Researcher: The binder covers a mostly helical face of a gammaproteobacterial group II intron maturase-specific domain, where aromatic side chains lie between arginines.

The target sequence is: MAKLRPLLKRSRGQSLTTTIRNLNPVLRGWANYYRLTASKRSVEALDGWIRRRLRLILWQQWKRTRTRARNLVRLGLTEIRAWRSATNGRGPWWNSGASHMNAALPKRVFDRLSLASLLDTMTRLQSRP

The starting 70-residue minibinder is: MSKEAKKALKKLTELQYDVFDIQYDYEIEAMALKEDGAPEEEIQAAKDKAFRAMEISVAIGKIQDEVDKL

Folding the sequences together gives this model.
Amino acid sequence: MAKLRPLLKRSRGQSLTTTIRNLNPVLRGWANYYRLTASKRSVEALDGWIRRRLRLILWQQWKRTRTRARNLVRLGLTEIRAWRSATNGRGPWWNSGASHMNAALPKRVFDRLSLASLLDTMTRLQSRP
Amino acid sequence: MSKEAKKALKKLTELQYDVFDIQYDYEIEAMALKEDGAPEEEIQAAKDKAFRAMEISVAIGKIQDEVDKL
């Protein structure tokens, strides 16, 4: 959380924490439907896609190369890797799925921000009558 | 599984991602309409489209499972 606090306090439209809070009821509703009809493959794919979409939002909110590089360093990348990644010339969707963004914002970060997981929610729902 | 079947799975996954985009976009539209105080009919129409996209994403998953058997 200490590494994430500066990112959470930025005033750029809707914060990542607020986005996750608003999204969670939707994800829980989806899990209710998916519990009865979806394969594990589809649930895992959607879970991963959601995390990638959230990384995209952050990458776009950061906008400038300097901001992107500094935030990557704050999230644990070396300065050299952070600047190389921030200047790679690729589009936002490519960056949201790239190794630098996965390393900076792995699943455990979203878990600490209380992002609902469809797979975890389905497992919990399937164990209840 | 053959190289052709693996290629088909990759294409199905790419299609499924496009459907997830549609599903997500309609959910965001429904939230925005609710925040703006739009009529409940408009909010529900967006939610219905998101649900339809969700049904399609599940169907793609079932096709992927069948391709896995090849």
């Amino acid at each position: 959380m200490a590494k994430l606090r500066p990112l959470l306090k930025r005033s750029r439209g809707q914060s990542l924490t607020t986005t996750i809070r608003n999204l969670n009821p939707v994800l829980r509703g989806w899990a209710n439907y998916y519990r009865l009809t979806a394969s594990k493959r589809s649930v895992e794919a959607l879970d991963g896609w959601i995390r990638r979409r959230l990384r995209l939002i952050l990458w776009q909110q950061w906008k400038r190369t300097r901001t992107r590089a500094r935030n990557l360093v704050r999230l644990g990348l070396t300065e050299i890797r952070a600047w190389r990644s921030a200047t790679n010339g690729r589009g936002p969707w490519w960056n949201s799925g790239a190794s630098h963004m996965n390393a900076a914002l792995p699943k455990r970060v979203f878990d600490r921000l209380s992002l609902a997981s469809l797979l975890d929610t389905m497992t919990r729902l399937q164990s209840r009558p | 599984m053959s190289k052709e079947a693996k290629k088909a799975l990759k294409k199905l996954t790419e299609l499924q991602y496009d459907v997830f985009d549609i599903q997500y976009d309609y959910e965001i539209e429904a939230m925005a309409l609710k925040e703006d105080g739009a009529p409940e009919e408009e909010i529900q129409a967006a939610k219905d489209k998101a649900f339809r996209a969700m049904e399609i994403s599940v169907a793609i998953g079932k096709i992927q499972d069948e391709v896995d058997k090849l």

Modeller: All structures and binding changes here are computed predictions, not observations. Each variant is compared with the parent, the best design so far.

Researcher: The binder's second helix rests Phe51 against target Tyr33. What does phenylalanine 51 to histidine do?

Modeller: It is predicted to be helpful, so it carries forward. His51 still lies against Tyr33, leaving the gain unexplained by contacts, though a more polar ring may suit this spot.

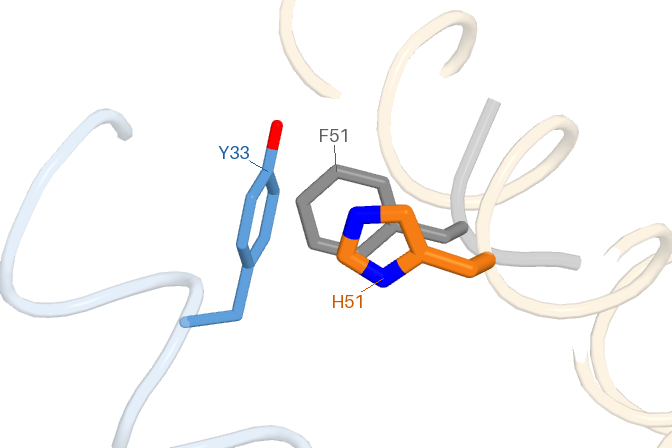
Phenylalanine 51 to histidine beside Tyr33, with the old side chain gray, the new one orange and target residues blue. In every panel, a dashed line is a polar contact in that particular model; the discussion ignores those that don't recur across predictions.

Researcher: Next, in the first helix, come glutamine 23 to leucine, glutamate 27 to glycine and alanine 32 to serine. Gln23 touches target Trp30 and hydrogen-bonds to Tyr34, Glu27 meets Val26 and Trp30, and Ala32 has no steady partner.

Modeller: The set is predicted to be helpful and becomes the parent. Binder Leu23 sits against Trp30 and Leu46, Gly27 only grazes the target, and Ser32 stays free. Leucine plausibly suits that hydrophobic patch, but the mutations share the credit.

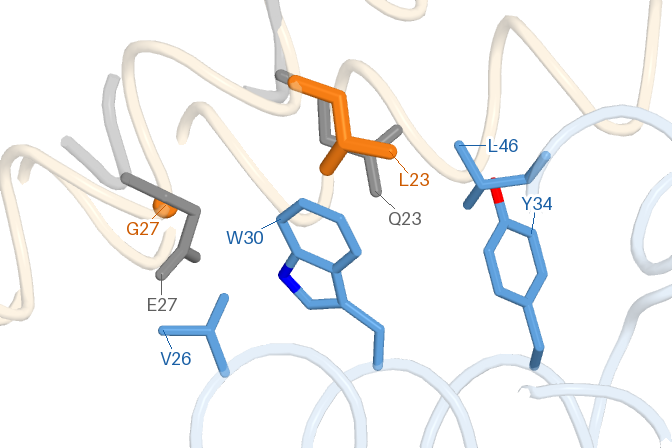
Glutamine 23 to leucine and glutamate 27 to glycine, near Val26, Trp30, Tyr34 and Leu46.

Researcher: What about phenylalanine 20 to methionine, aspartate 65 to glutamate and aspartate 68 to tryptophan? Phe20 nestles against target Ala45, Leu46 and Trp49, and both aspartates pair with Arg41.

Modeller: This is predicted to be very harmful, with no reliable bound arrangement. Losing a central ring, a charge pair or both could be responsible.

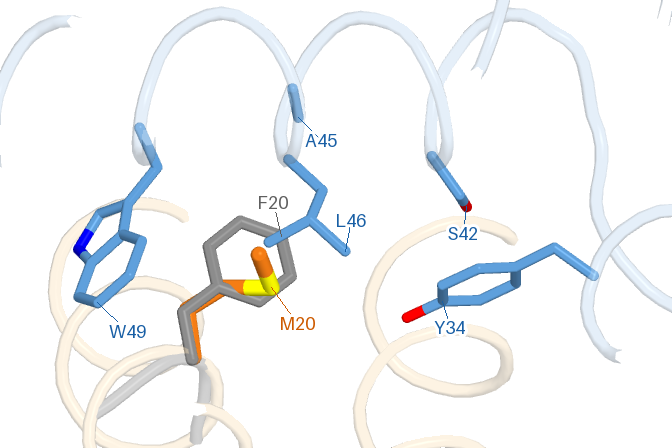
Phenylalanine 20 to methionine, overlaid on the parent's pose near Ala45, Leu46 and Trp49.

Researcher: Take serine 32 to isoleucine, aspartate 36 to leucine and glutamine 64 to tyrosine. Only Gln64 has a steady partner, hydrogen-bonding to target Arg41.

Modeller: The prediction is that they are harmful. Ile32 reaches target Leu8 and Leu36 brushes Leu7. Tyr64 lies against Arg41 without the hydrogen bond, and binder Asp68 loses its salt bridge, which probably outweighs the added hydrophobic contact.

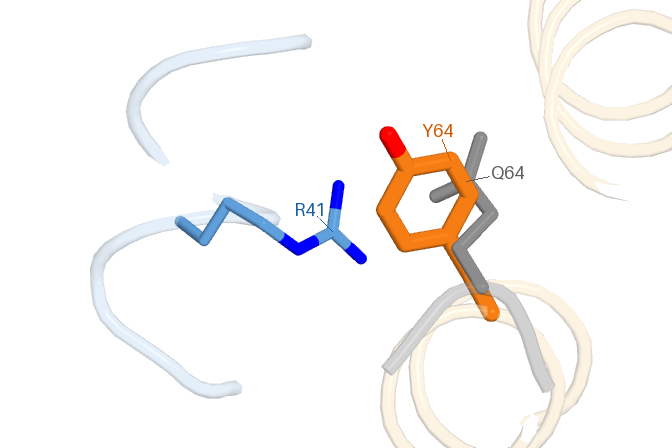
Glutamine 64 to tyrosine beside Arg41.

Researcher: And tyrosine 24 to leucine with methionine 54 to aspartate? Tyr24 contacts the target's Leu23, Trp49 and Arg53, while Met54 lies on Trp30, Tyr33 and Tyr34.

Modeller: The pair is predicted to be severely harmful. No dependable complex emerges. Leucine has less reach than tyrosine, and burying aspartate among aromatic rings is probably costly.

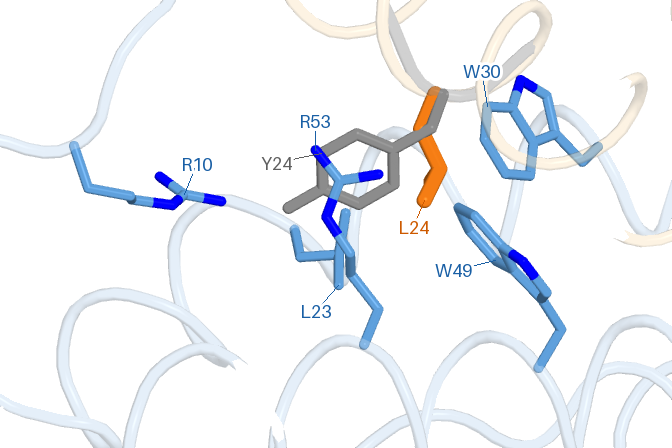
Tyrosine 24 to leucine, overlaid on the parent's pose near target Leu23, Trp49 and Arg53.

Researcher: Consider leucine 23 to methionine, tyrosine 26 to lysine and glutamate 29 to methionine. Only the leucine steadily touches the target, at Trp30 and Leu46.

Modeller: Together they are predicted to be harmful. Met23 keeps those partners and the other two remain free, so their own contacts explain little. Elsewhere, binder Tyr17 leaves target Trp93, and binder Glu55 loses its hydrogen bond to Tyr33.

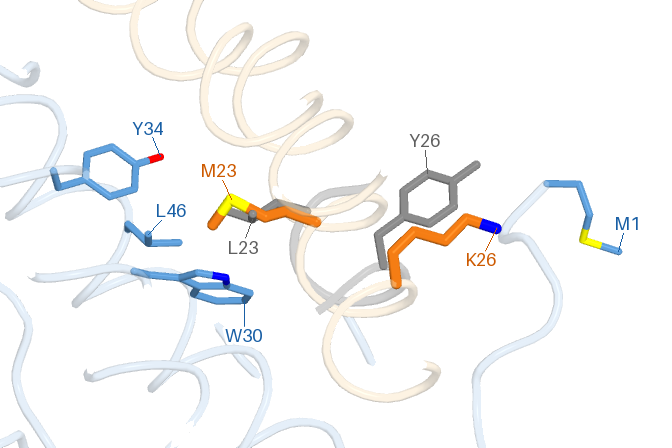
Leucine 23 to methionine and tyrosine 26 to lysine, with Trp30, Tyr34 and Leu46.

Researcher: How about phenylalanine 20 to glutamine with glutamate 55 to arginine? Phe20 covers target Ala45, Leu46 and Trp49, and Glu55 hydrogen-bonds to Tyr33.

Modeller: That is predicted to be highly harmful, and the binder's placement becomes uncertain. Glutamine likely suits the hydrophobic patch poorly, while arginine brings positive charge toward an already basic target.

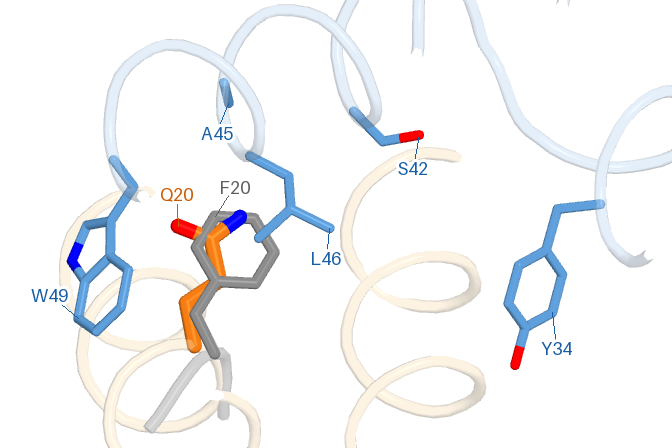
Phenylalanine 20 to glutamine near Ala45, Leu46 and Trp49.

Researcher: What of leucine 23 to tyrosine alone, where the binder meets Trp30 and Leu46?

Modeller: By itself it is predicted to be very harmful. No convincing pose remains, suggesting that this space accepts an aliphatic chain but not a bulky aromatic ring.

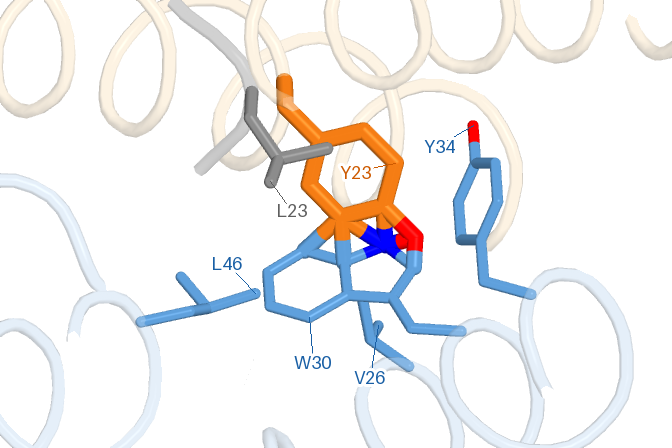
Leucine 23 to tyrosine among Val26, Trp30, Tyr34 and Leu46.

Researcher: Suppose we combine leucine 23 to glutamine, glycine 27 to asparagine and histidine 51 to phenylalanine. The leucine touches target Trp30 and Leu46, the glycine skims Val26 and Trp30, and the histidine meets Tyr33.

Modeller: The combination is predicted to be strongly harmful. Gln23 regains its hydrogen bond to Tyr34 but leaves Leu46, Asn27 presses on Val26 and Trp30, and Phe51 stays on Tyr33. Binder Glu55 and Gln64 lose hydrogen bonds. Undoing earlier mutations may contribute, as may the asparagine.

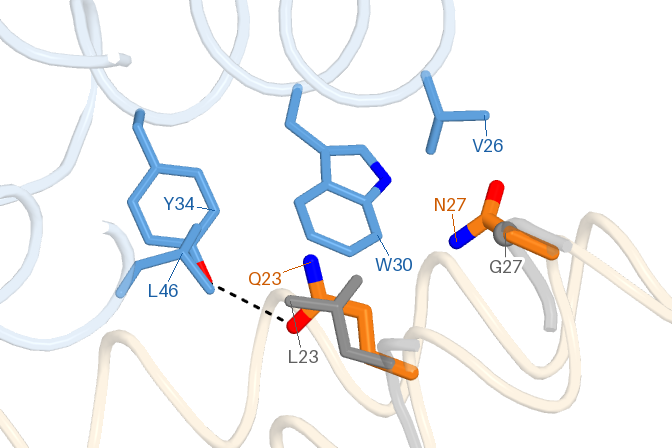
Leucine 23 to glutamine and glycine 27 to asparagine, near Val26, Trp30, Tyr34 and Leu46.

Researcher: In the second helix, Glu55 hydrogen-bonds to target Tyr33, and Val58 touches Tyr34 and Ala38. What follows from glutamate 55 to methionine with valine 58 to phenylalanine?

Modeller: These are predicted to be helpful, and both join the parent. Phe58 spans Tyr34, Ala38 and Ser39, while Met55 only brushes Tyr34. Binder His51 moves from Tyr33 to hydrogen-bond with Tyr34. The larger ring may cover the target's loop better, though neither mutation is isolated.

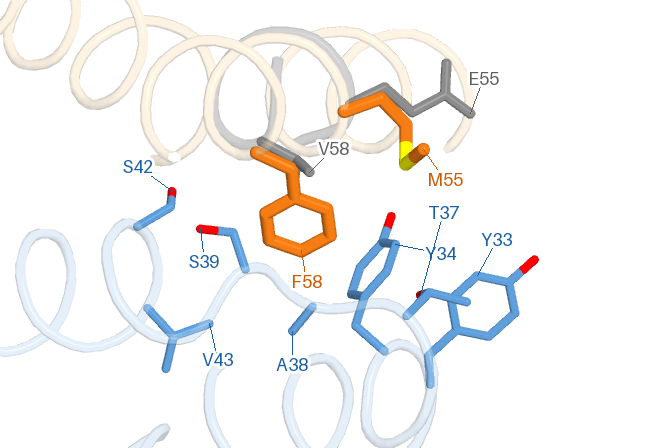
Valine 58 to phenylalanine and glutamate 55 to methionine, near Tyr33, Tyr34, Ala38 and Ser39.

Researcher: Now take phenylalanine 20 to isoleucine, leucine 23 to isoleucine and glycine 27 to phenylalanine. The old residues touch, respectively, target Ala45, Leu46 and Trp49; Trp30 and Leu46; and, faintly, Val26 and Trp30.

Modeller: The predicted effect is very harmful. Ile20 keeps its partners, Ile23 loses Leu46, and Phe27 spreads across Val26, Gly29, Trp30 and Tyr34. The binder shifts, and its Asp21 and Tyr24 leave Arg53. The new ring may act as a wedge.

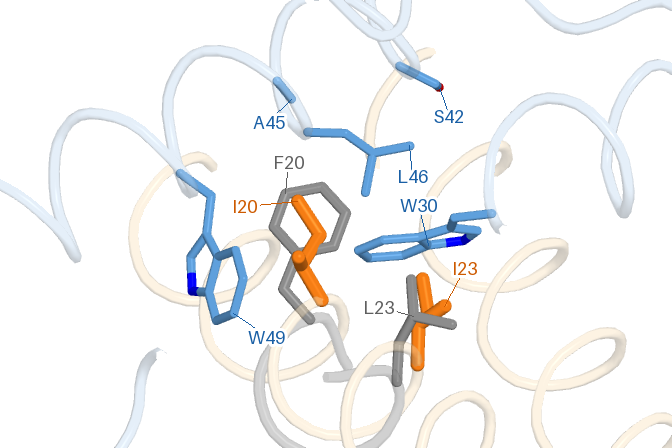
Phenylalanine 20 to isoleucine and leucine 23 to isoleucine, near Trp30, Ala45, Leu46 and Trp49.

Researcher: And glycine 27 to alanine with phenylalanine 58 to histidine? Gly27 skims target Val26 and Trp30, while Phe58 covers Tyr34, Ala38 and Ser39.

Modeller: This variant is predicted to be severely harmful. Ala27 contacts Trp30, and His58 hydrogen-bonds to Ser39 and Ser42 but leaves Tyr34. The pose moves, and binder Leu23 loses Trp30. The new hydrogen bonds apparently cannot replace the lost packing.

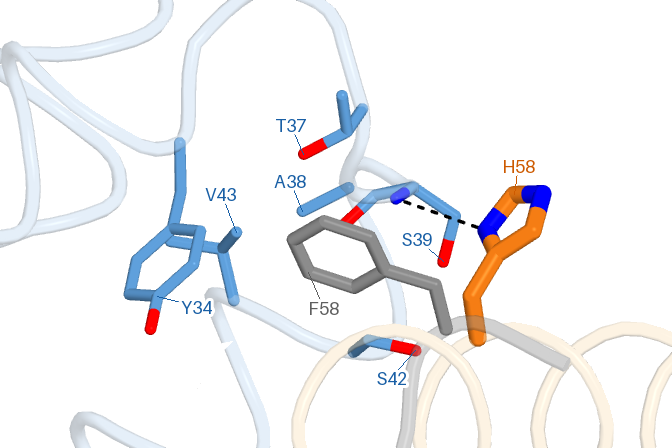
Phenylalanine 58 to histidine near Tyr34, Ala38, Ser39 and Ser42.

Researcher: What about tyrosine 17 to lysine, tyrosine 24 to alanine and glutamine 64 to methionine? Tyr17 rests on target Trp49 and Trp93, Tyr24 on Leu23, Trp49 and Arg53, and Gln64 hydrogen-bonds to Arg41.

Modeller: They are predicted to be highly harmful. The binder shifts, Lys17 lands near the like-charged Arg52, Ala24 touches nothing steadily, and Met64 meets Arg41 without hydrogen bonding. Each could contribute.

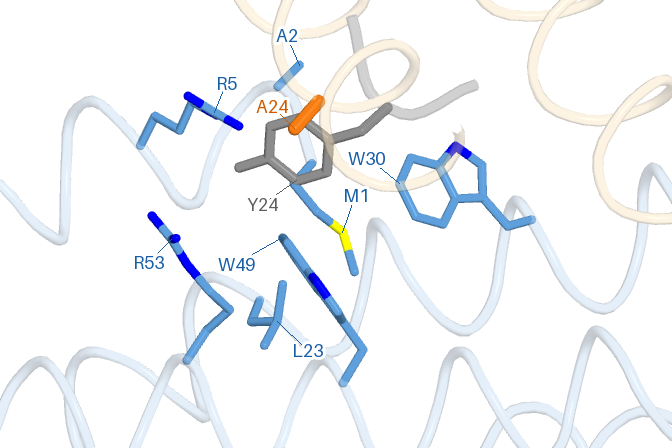
Tyrosine 24 to alanine near target Leu23, Trp49 and Arg53.

Researcher: Consider tyrosine 17 to phenylalanine with phenylalanine 58 to tyrosine. The first ring contacts target Trp49 and Trp93, the second Tyr34, Ala38 and Ser39.

Modeller: The exchange is predicted to be very harmful, leaving no trustworthy pose. The added hydroxyl might crowd the loop, or the removed one might matter, but there are no contacts to settle it.

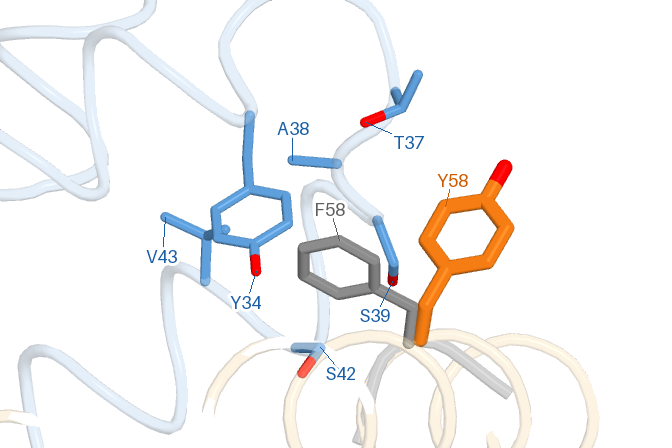
Phenylalanine 58 to tyrosine, overlaid on the parent's pose near Tyr34, Ala38 and Ser39.

Researcher: How does phenylalanine 58 to valine fare with glutamine 64 to methionine? Phe58 spans target Tyr34, Ala38 and Ser39, and Gln64 hydrogen-bonds to Arg41.

Modeller: It is predicted to be harmful. Val58 loses Ser39, Met64 keeps contact but no hydrogen bonds, and binder His51 returns from Tyr34 to Tyr33. This fits a role for both old residues without separating them.

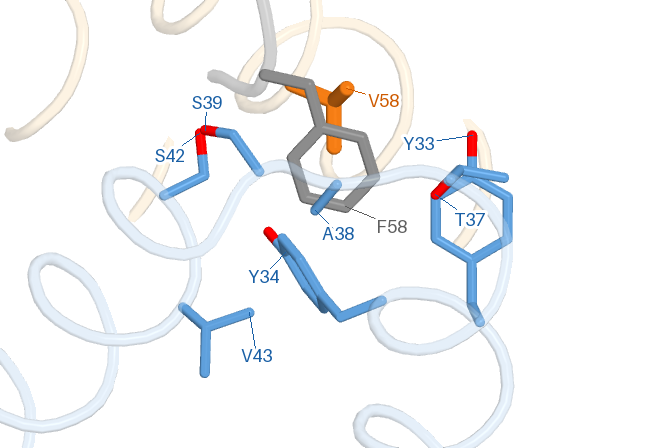
Phenylalanine 58 to valine near Tyr33, Tyr34, Ala38 and Ser39.

Researcher: And glycine 27 to asparagine alone, where the binder passes lightly over Val26 and Trp30?

Modeller: That single mutation is predicted to be strongly harmful. Asn27 hardly reaches Trp30, binder Met31 loses Pro25 and Val26, and binder Tyr24 leaves target Leu23. Glycine may let this helix settle closer to the target.

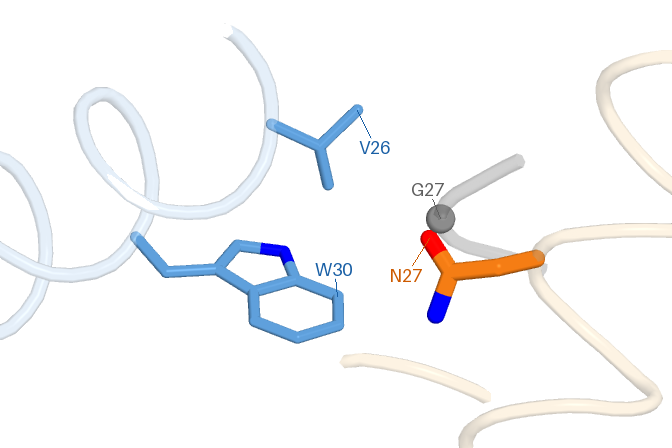
Glycine 27 to asparagine beside Val26 and Trp30.

Researcher: Which design is best overall?

Modeller: The parent carrying Leu23, Gly27, Ser32, His51, Met55 and Phe58. It is predicted to bind far better than the start, with a confidently modelled interface.

Its sequence is: MSKEAKKALKKLTELQYDVFDILYDYGIEAMSLKEDGAPEEEIQAAKDKAHRAMMISFAIGKIQDEVDKL

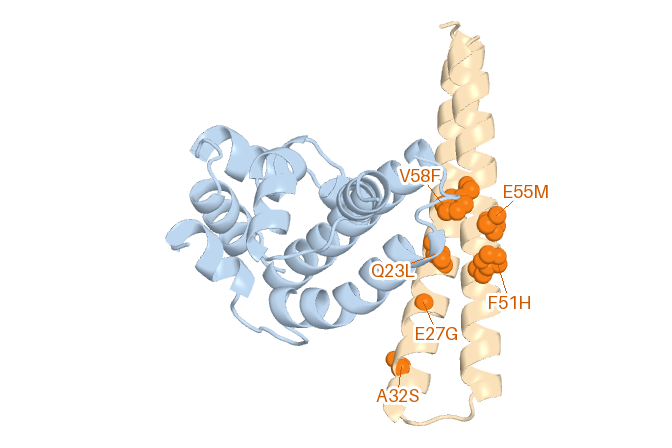
The final complex, with the target pale blue, the binder pale orange and side chains that differ from the start as orange spheres.

Researcher: What does this target want from a binder?

Modeller: The predictions favor a hydrophobic center with polar edges. On the first helix, that means aromatic Tyr17, Phe20 and Tyr24 around target Trp49, leucine at 23 against Trp30 and Leu46, and glycine at 27, with Met31 on Pro25 and Val26. On the second, His51, Met54 and Phe58 gather around target Tyr34. At the edges, binder Asp21 pairs with Arg53, while Gln64, Asp65 and Asp68 engage Arg41.

The predictions disfavor tyrosine at binder position 23 and asparagine at 27, each harmful alone. Less certainly, since these mutations come in groups, they argue against removing the aromatic rings, putting polar groups in the hydrophobic center, adding positive charge or giving up the hydrogen bonds to Arg41.